Biochemist: The target is a low molecular weight protein arginine phosphatase from Bacillales, and the binder is a minibinder. Every structure and every verdict on binding that we discuss is computed by a model; none of it has been measured.

Target sequence: MKRVLFVCTGNTCRSPMAEAILTHMAKQKQFPLQVRSAGIYAVPGDNISPQAKEVLSTEGIQTDHCAQRLSEELLEWADVILTMTKQHKNAVLLESPTLNKKVYTLTEYITDDAFDIMDPYGSSVEVYRRCAEEIYQHLETLMEKWSKE

Starting binder sequence: QELVELFLEIFRDYFEGRGKRPSDEVMREFAEELARRVIAAAERSQPTSLREKYKIFDRIRAEVLEEFRERLQ

Backbone model:
Amino acid sequence: MKRVLFVCTGNTCRSPMAEAILTHMAKQKQFPLQVRSAGIYAVPGDNISPQAKEVLSTEGIQTDHCAQRLSEELLEWADVILTMTKQHKNAVLLESPTLNKKVYTLTEYITDDAFDIMDPYGSSVEVYRRCAEEIYQHLETLMEKWSKE
Amino acid sequence: QELVELFLEIFRDYFEGRGKRPSDEVMREFAEELARRVIAAAERSQPTSLREKYKIFDRIRAEVLEEFRERLQ
């Protein structure tokens, strides 16, 4: 069973949406995954942003996620660490350089192109929805990649 | 420079929950000051664990937020 850790900065927007969406996909496809998320500079216990929660809810995905910090335990637990941006990847590797074989941006991992996933903070629910749709598409590619392994 | 961009994300997230949104210029000043102080403190104390690094970060974030409090209204 593969253990996947998504990472962004605060663990209130992008990485919780990625966690919730992939968990939902894996359950529907009966694909055995353990999925978690964390923030490099999260404030432990912060709620998922209301806009992110709303977007997930309209897709039938419920979450009571609370922000958690990146920790040595989480880094060791993960089989693969998928960051939302290159800056997140660099920050993780700065803290633990020996992890270079399991830390990637999400887009770099699934394609040859390493596009950053935009921070929707401060925007309308519609911008959060577009961010979630982008993440969803990348996670579909990820699931297809792993189904062939 | 990359550290400043990460701290900008932190400040945006922080203010979402407080119903205030400082100007982009004020948020950048926050991020730059936080980065400067975190780097200086890390050079001074040479932390060896994430727990120690987070203690430095938490202390400095609280100090910078307090010093900028009036500009964040």

Biochemist: The first trial is Glu2→Ala, near the start of the binder's helix 1. Glu2 makes a hydrogen bond to the target's Asn90. What happens without it?

Structural biologist: The change ranks about level with the starting design, so Glu2 stays. Ala2 has no steady contact with the target. The lost hydrogen bond seems to be worth little here, perhaps because water can satisfy the same polar groups.

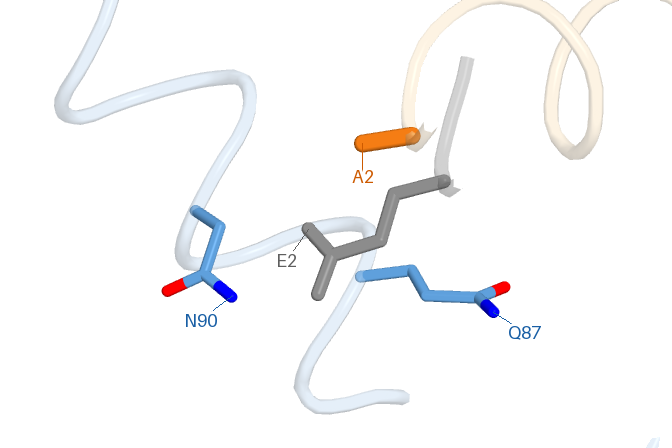
Glu2→Ala in close-up, with the old side chain in gray, the new one in orange, and the target's Gln87 and Asn90 in blue. In every panel, a dashed line is a polar contact in that particular model; the text follows the consensus of the predictions, so the two can differ.

Biochemist: The next trial makes two mutations in helix 1, Phe11→Leu/Asp13→Glu. Phe11 has no steady contact with the target, while Asp13 sits close to the target's Asp119, a residue of the same charge.

Structural biologist: Together they are predicted to boost binding, and both are carried forward in the best design so far. Leu11 still touches nothing steadily. Glu13 hydrogen-bonds to the target's Thr12 and rests against its Cys13, though it remains near Asp119. The extra length of glutamate may be what lets it reach these residues, but the two mutations arrive together, so neither can claim the gain.

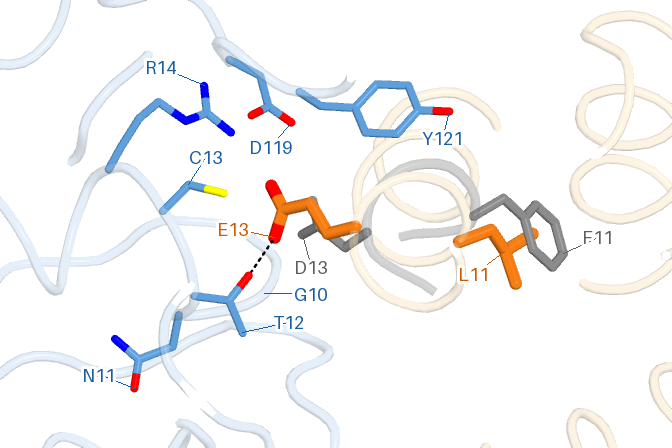
Phe11→Leu/Asp13→Glu in close-up, with the target's Gly10, Asn11, Thr12, Cys13, Arg14, Asp119 and Tyr121.

Biochemist: Now helix 3, with Leu50→Lys. Leu50 packs against the target's Ser71, Glu72 and Glu95, and its backbone hydrogen-bonds to Glu72. How does lysine fare among those acids?

Structural biologist: It ranks far worse, and Leu50 is kept. The model no longer places the binder with any confidence, so there are no reliable contacts to read for Lys50. Two nearby glutamates might be expected to welcome a positive charge, yet the prediction goes the other way. Losing leucine's nonpolar packing is a plausible cause, not a demonstrated one.

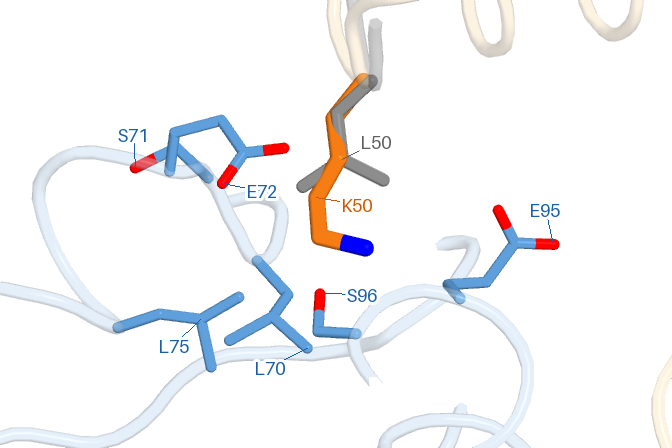
Leu50→Lys in close-up, with the target's Leu70, Ser71, Glu72, Leu75, Glu95 and Ser96.

Biochemist: The following trial pairs the two helices: Glu13→Ala/Tyr54→Arg. Glu13 has the contacts with Thr12 and Cys13 you just described. Tyr54, in helix 3, packs on the target's Ile40 and Arg69, and its side chain hydrogen-bonds to the backbone of Ile40 and Leu70.

Structural biologist: This pair is predicted to diminish binding severely, so both original residues remain. Again the model settles on no dependable placement, and the new contacts cannot be described. Arginine would bring a positive charge towards the target's Arg69, which may be part of the trouble. From this trial alone, though, the damage cannot be assigned to either mutation.

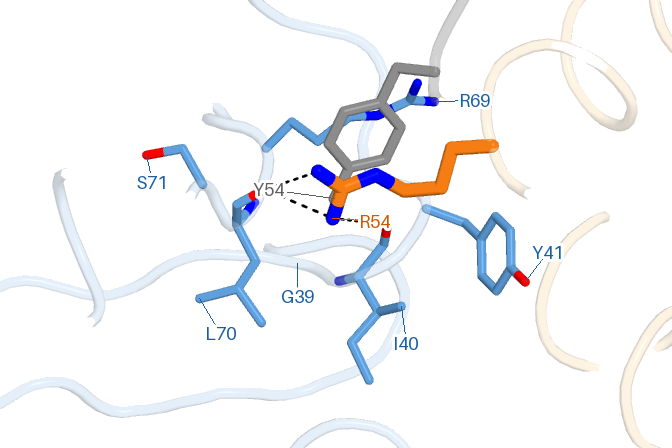
Tyr54→Arg, one of the two mutations in this trial, in close-up with the target's Gly39, Ile40, Tyr41, Arg69, Leu70 and Ser71.

Biochemist: Back in helix 1, the trial is Ile10→Ala. The binder's Ile10 packs on the target's Gly10 and Tyr41.

Structural biologist: Alanine ranks better, and Ala10 joins the best design so far. It makes only slight contact with the target's Thr9 and Tyr41, so the improvement doesn't come from added contacts at this position. A smaller side chain may simply relieve crowding where the helix meets the target.

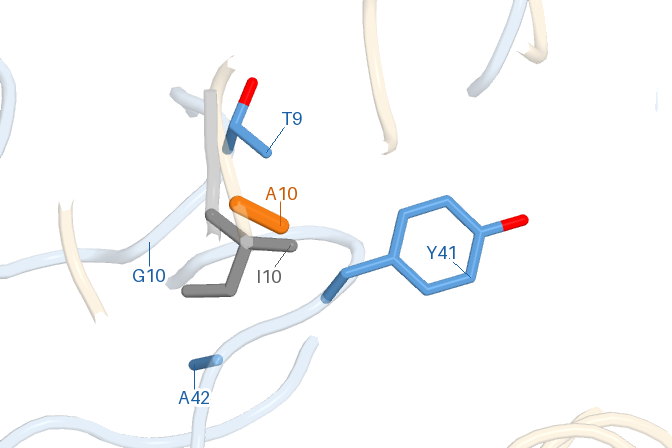
Ile10→Ala in close-up, with the target's Thr9, Gly10, Tyr41 and Ala42.

Biochemist: Another pair spans both helices, Glu9→Ala/Leu50→Arg. Glu9, in helix 1, forms a salt bridge with the target's Arg14, hydrogen-bonds to Thr9 and His88, and packs on Thr9, but also lies close to Asp119. Leu50 has the packing and backbone hydrogen bond we covered earlier.

Structural biologist: The double mutant is predicted to bind worse, and neither change is kept. Ala9 retains only its packing on Thr9. Arg50 gains a salt bridge with the target's Glu72 and a hydrogen bond to Ser96, but leucine's packing is gone. The new polar contacts evidently don't make up for the combined losses, and this trial can't say which loss matters more.

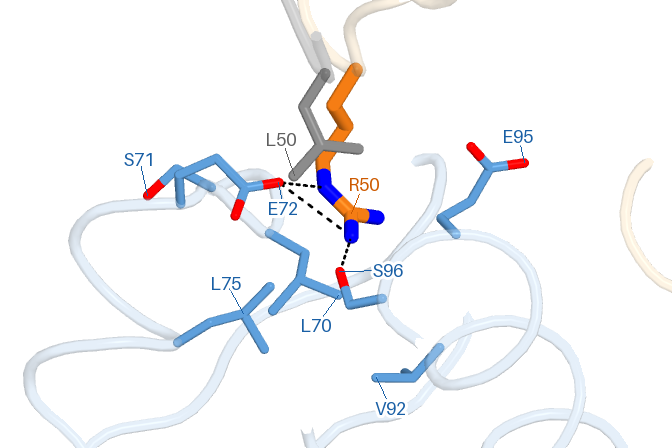
Leu50→Arg, one of the two mutations in this trial, in close-up with the target's Leu70, Ser71, Glu72, Leu75, Val92, Glu95 and Ser96.

Biochemist: One residue along helix 3, the trial is Arg51→Lys. Arg51 comes only marginally close to the target's Glu72.

Structural biologist: There is little to separate it from the best design so far, and Arg51 stays. Lys51 has no steady contact with the target. That fits a conservative swap, positive for positive, at a position that hardly takes part in the interface.

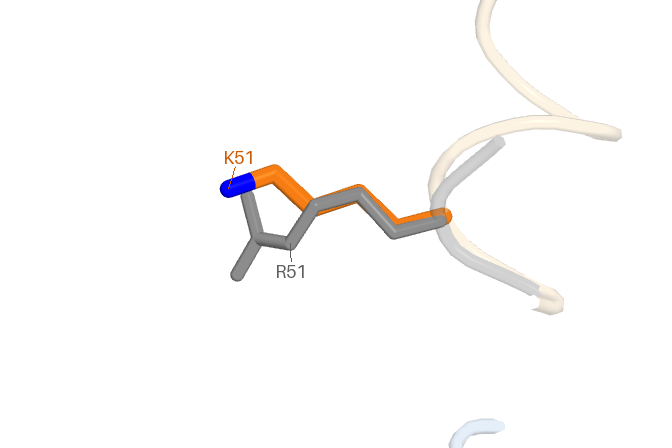
Arg51→Lys in close-up, where no target residue is close enough to be drawn.

Biochemist: Further along helix 3 comes Phe57→Tyr, which adds a hydroxyl to an aromatic ring. Phe57 packs on the target's Tyr41.

Structural biologist: Tyrosine is predicted to bind better, so Tyr57 is carried forward. It packs on the same Tyr41, and no new hydrogen bond to the target appears. The contacts leave the gain largely unexplained; what they do show is that the aromatic packing survives the mutation.

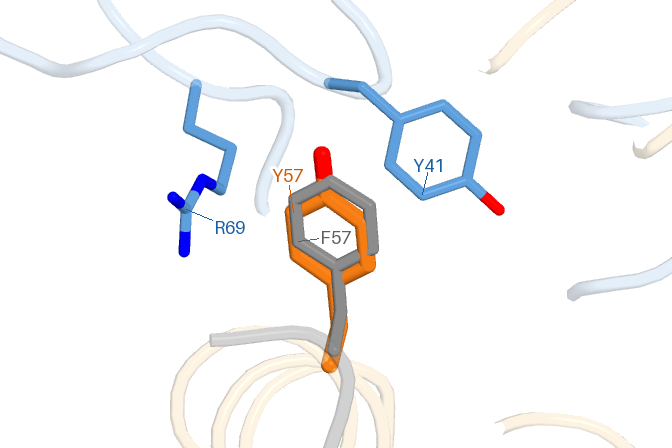
Phe57→Tyr in close-up, with the target's Tyr41 and Arg69.

Biochemist: Now Glu9 is mutated alone, Glu9→Asp. The charge is the same and the side chain is shorter. The starting contacts are still the salt bridge with Arg14, the hydrogen bonds to Thr9 and His88, and the packing on Thr9, with Asp119 nearby.

Structural biologist: Aspartate ranks worse, and Glu9 is retained. Asp9 still packs on the target's Thr9, but the salt bridge and both hydrogen bonds disappear. It also stays close to Asp119. The shorter acid probably keeps the unfavorable charge pairing while giving up the favorable one.

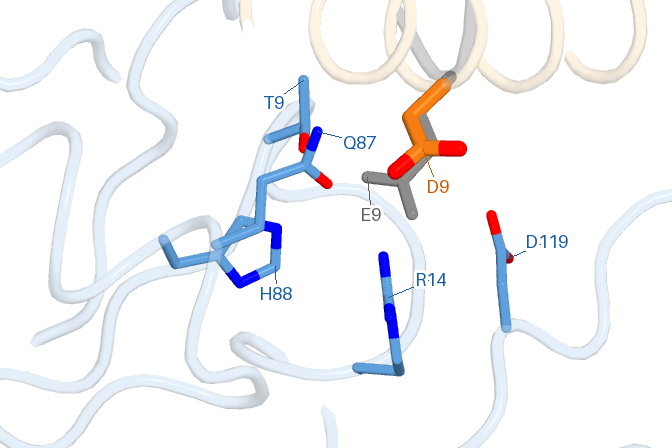
Glu9→Asp in close-up, with the target's Thr9, Arg14, Gln87, His88 and Asp119.

Biochemist: The next trial is Gly17→Val, also in helix 1. Gly17 has no steady contact with the target.

Structural biologist: This one is predicted to boost binding, and Val17 enters the best design so far. It packs on the target's Thr12. Nearby, Glu13 shifts from Cys13 to pack on the target's Gly10. Valine offers a nonpolar surface that glycine lacks, which is the likeliest reason for the gain.

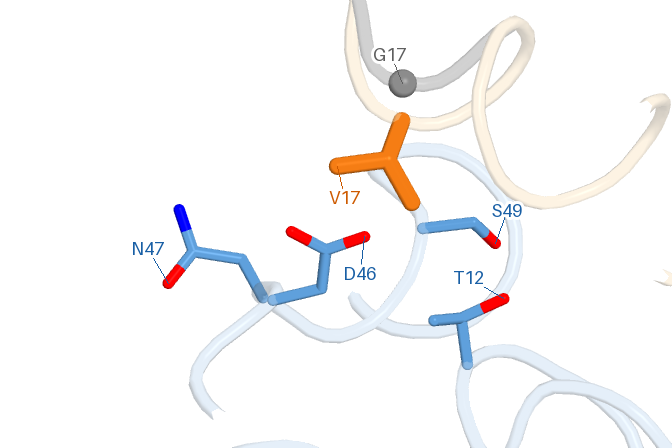
Gly17→Val in close-up, with the target's Thr12, Asp46, Asn47 and Ser49.

Biochemist: Position 10 comes round again, this time as Ala10→Tyr. Ala10 makes only slight contact with the target's Thr9 and Tyr41.

Structural biologist: Tyrosine ranks worse, and Ala10 stays. Tyr10 does pack on the target's Tyr41, but Glu13 loses its packing on Gly10 and its hydrogen bond to the backbone of Asn11. As with isoleucine earlier, a bulky residue here makes more contact of its own yet ranks below alanine, so size seems to be the problem.

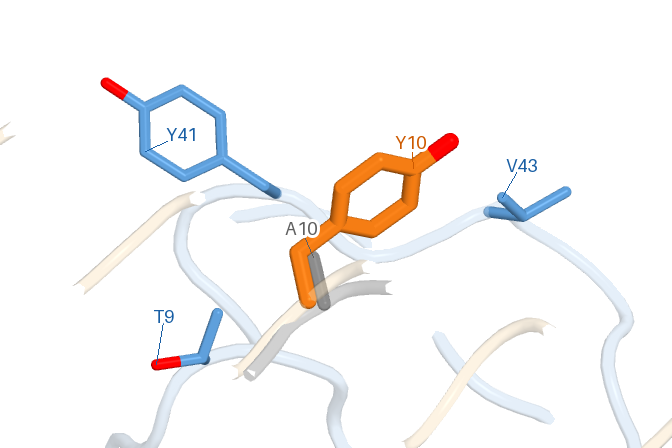
Ala10→Tyr in close-up, with the target's Thr9, Tyr41 and Val43.

Biochemist: Next is Glu16→Pro, still within helix 1. Glu16 hydrogen-bonds to the target's Gln51 and Tyr128 and packs on Gln51 and Tyr121.

Structural biologist: Proline is predicted to diminish binding, so Glu16 is kept. Pro16 packs on Tyr121 but makes no hydrogen bonds, and Glu13 loses several contacts with the target's loop as well. Proline can't supply the backbone hydrogen bond a helix normally uses, so a disturbed helix is a reasonable suspicion.

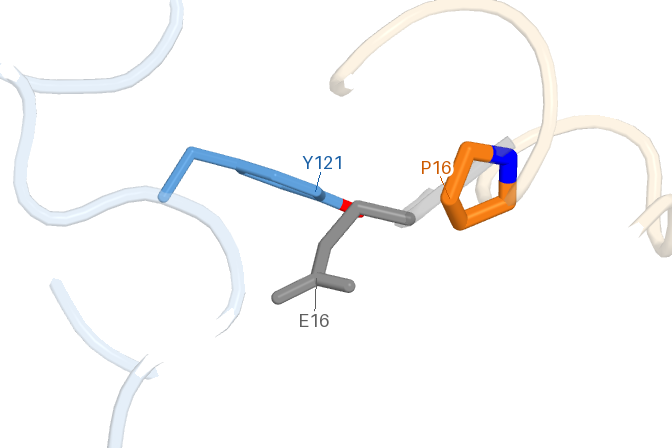
Glu16→Pro in close-up, with the old binder laid onto the new pose and the target's Tyr121 shown.

Biochemist: The trial after that reverses the charge at position 9, with Glu9→Lys. Glu9 has the same contacts as before, including the salt bridge with Arg14 and the closeness to Asp119.

Structural biologist: The prediction drops sharply: Lys9 ranks far worse, and Glu9 remains. Lysine packs on the target's Thr9 and hydrogen-bonds to Gln87, but it forms no salt bridge with Asp119. It also puts a positive charge where glutamate had been pairing with the positive Arg14, and repulsion there probably contributes.

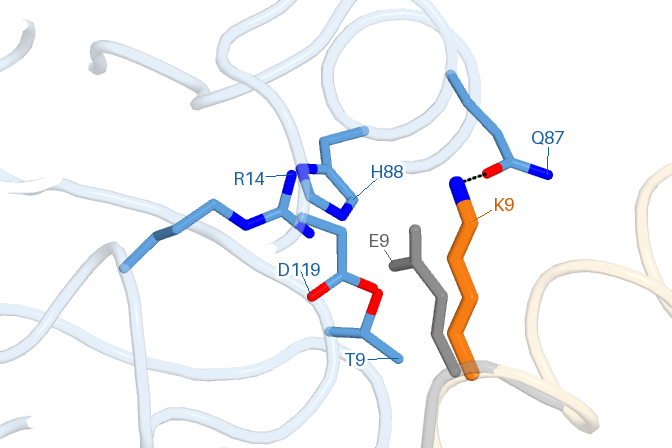
Glu9→Lys in close-up, with the target's Thr9, Arg14, Gln87, His88 and Asp119.

Biochemist: The same position is then tried without any charge, as Glu9→Ala, this time with Leu50 left in place.

Structural biologist: Here the ranking hardly moves, and Glu9 stays in the best design so far. Ala9 keeps only the packing on the target's Thr9. Removing glutamate costs the salt bridge and hydrogen bonds but also takes a negative charge away from Asp119, and the two effects may roughly cancel. It also hints that Leu50→Arg did much of the harm in the earlier pair, though the rest of the design has changed since then.

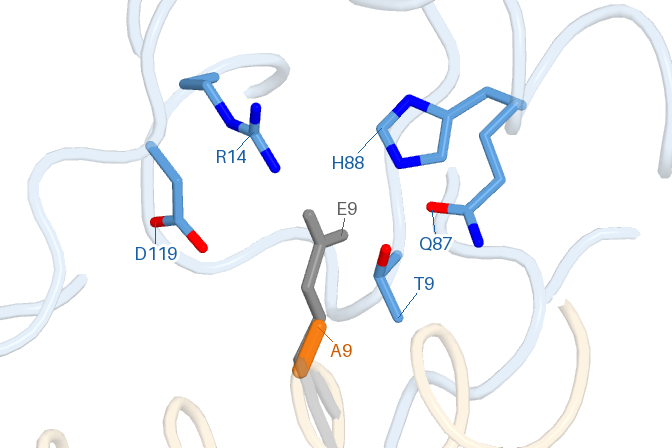
Glu9→Ala in close-up, with the target's Thr9, Arg14, Gln87, His88 and Asp119.

Biochemist: Helix 3 again, with Lys53→Phe. Lys53 packs on the target's Glu95 and forms a salt bridge with it.

Structural biologist: Phenylalanine comes out about even, and Lys53 is retained. Phe53 gives up Glu95 and packs on the target's Tyr41 instead. An aromatic contact appears to replace a charged one at roughly equal value.

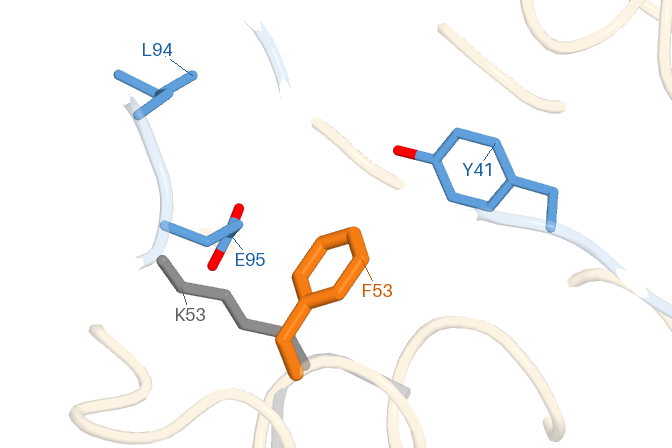
Lys53→Phe in close-up, with the target's Tyr41, Leu94 and Glu95.

Biochemist: Now Glu13→Ala is tried by itself. In the best design so far, the Glu13 side chain hydrogen-bonds to Thr12 and to the backbone of Gly10, Asn11 and Thr12. It also packs on Gly10 and lies close to Asp119.

Structural biologist: Despite all those contacts, the mutation ranks about the same, and Glu13 stays. Ala13 only grazes the target's Gly10 and Thr12. Losing the hydrogen bonds may be offset by removing a negative charge from beside Asp119. This also makes Tyr54→Arg the likelier culprit in the earlier pair, with the caution that the two trials start from different designs.

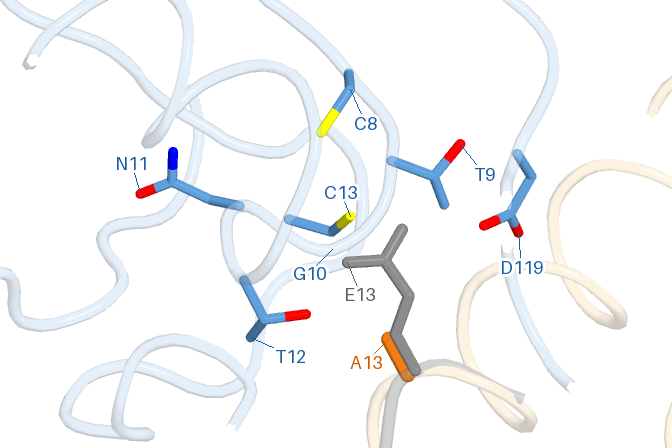
Glu13→Ala in close-up, with the target's Cys8, Thr9, Gly10, Asn11, Thr12, Cys13 and Asp119.

Biochemist: And Glu16→Arg, another charge reversal? Glu16 still has its hydrogen bonds to Gln51 and Tyr128 and its packing on Gln51 and Tyr121.

Structural biologist: Arginine neither gains nor loses appreciably, so Glu16 stays. Arg16 forms a salt bridge with the target's Asp119, and both hydrogen-bonds to and packs on Tyr128, while the contacts with Gln51 and Tyr121 are lost. One workable set of contacts seems to be exchanged for another.

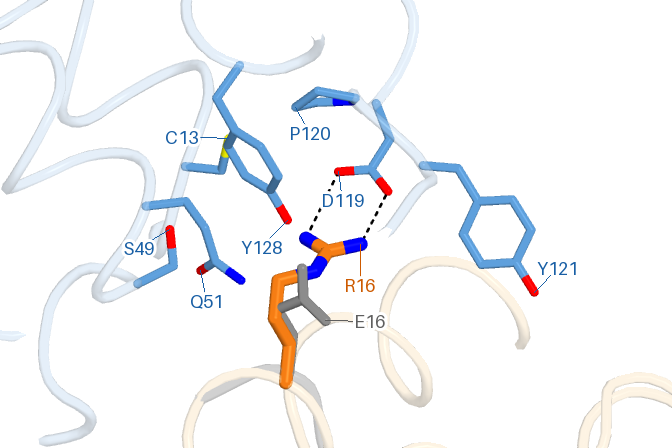
Glu16→Arg in close-up, with the target's Cys13, Ser49, Gln51, Asp119, Pro120, Tyr121 and Tyr128.

Biochemist: That was the last trial. Which design finishes on top?

Structural biologist: The one carrying Ala10, Leu11, Glu13, Val17 and Tyr57. It ranks far better than the starting design, and its interface is predicted with confidence.

Final binder sequence: QELVELFLEALREYFEVRGKRPSDEVMREFAEELARRVIAAAERSQPTSLREKYKIYDRIRAEVLEEFRERLQ

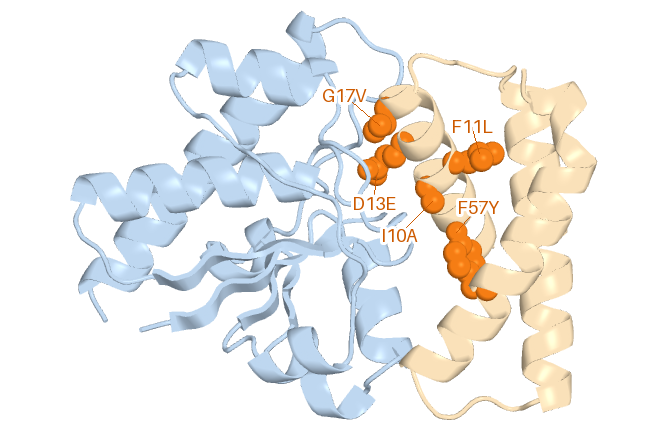
The whole final complex, with the target in pale blue, the binder in pale orange, and the side chains that differ from the start as orange spheres.

Biochemist: So what does this target want from a binder?

Structural biologist: The predictions favor two helices sharing the work. On helix 3, they favor a nonpolar residue at position 50: lysine ranks far worse, and arginine ranks worse in a pair. Tyr54 looks worth keeping for its packing and hydrogen bonding, although its only test came in a pair. Position 57 suits an aromatic residue, with tyrosine ahead of phenylalanine. Position 53 accepts either lysine or phenylalanine.

Biochemist: And helix 1?

Structural biologist: Keep position 10 small, since alanine ranks above both isoleucine and tyrosine. Valine is favored over glycine at 17, where it can pack on the target's Thr12. At position 9, glutamate or alanine serves about equally well, but aspartate is worse and lysine much worse. Position 13 also accepts glutamate or alanine; glutamate's advantage over aspartate is uncertain because Phe11→Leu came with it. At 16, glutamate and arginine rank alike, while proline is best avoided. Positions 2 and 51 appear to matter little, at least for the single substitution tried at each.

Biochemist: Is there a broader lesson?

Structural biologist: Counting contacts isn't enough. Near the target's Arg14 and Asp119, a side chain's charge and length have to suit both residues, and a new salt bridge or extra packing doesn't guarantee a better prediction. Whether any of these designs binds in reality remains unknown.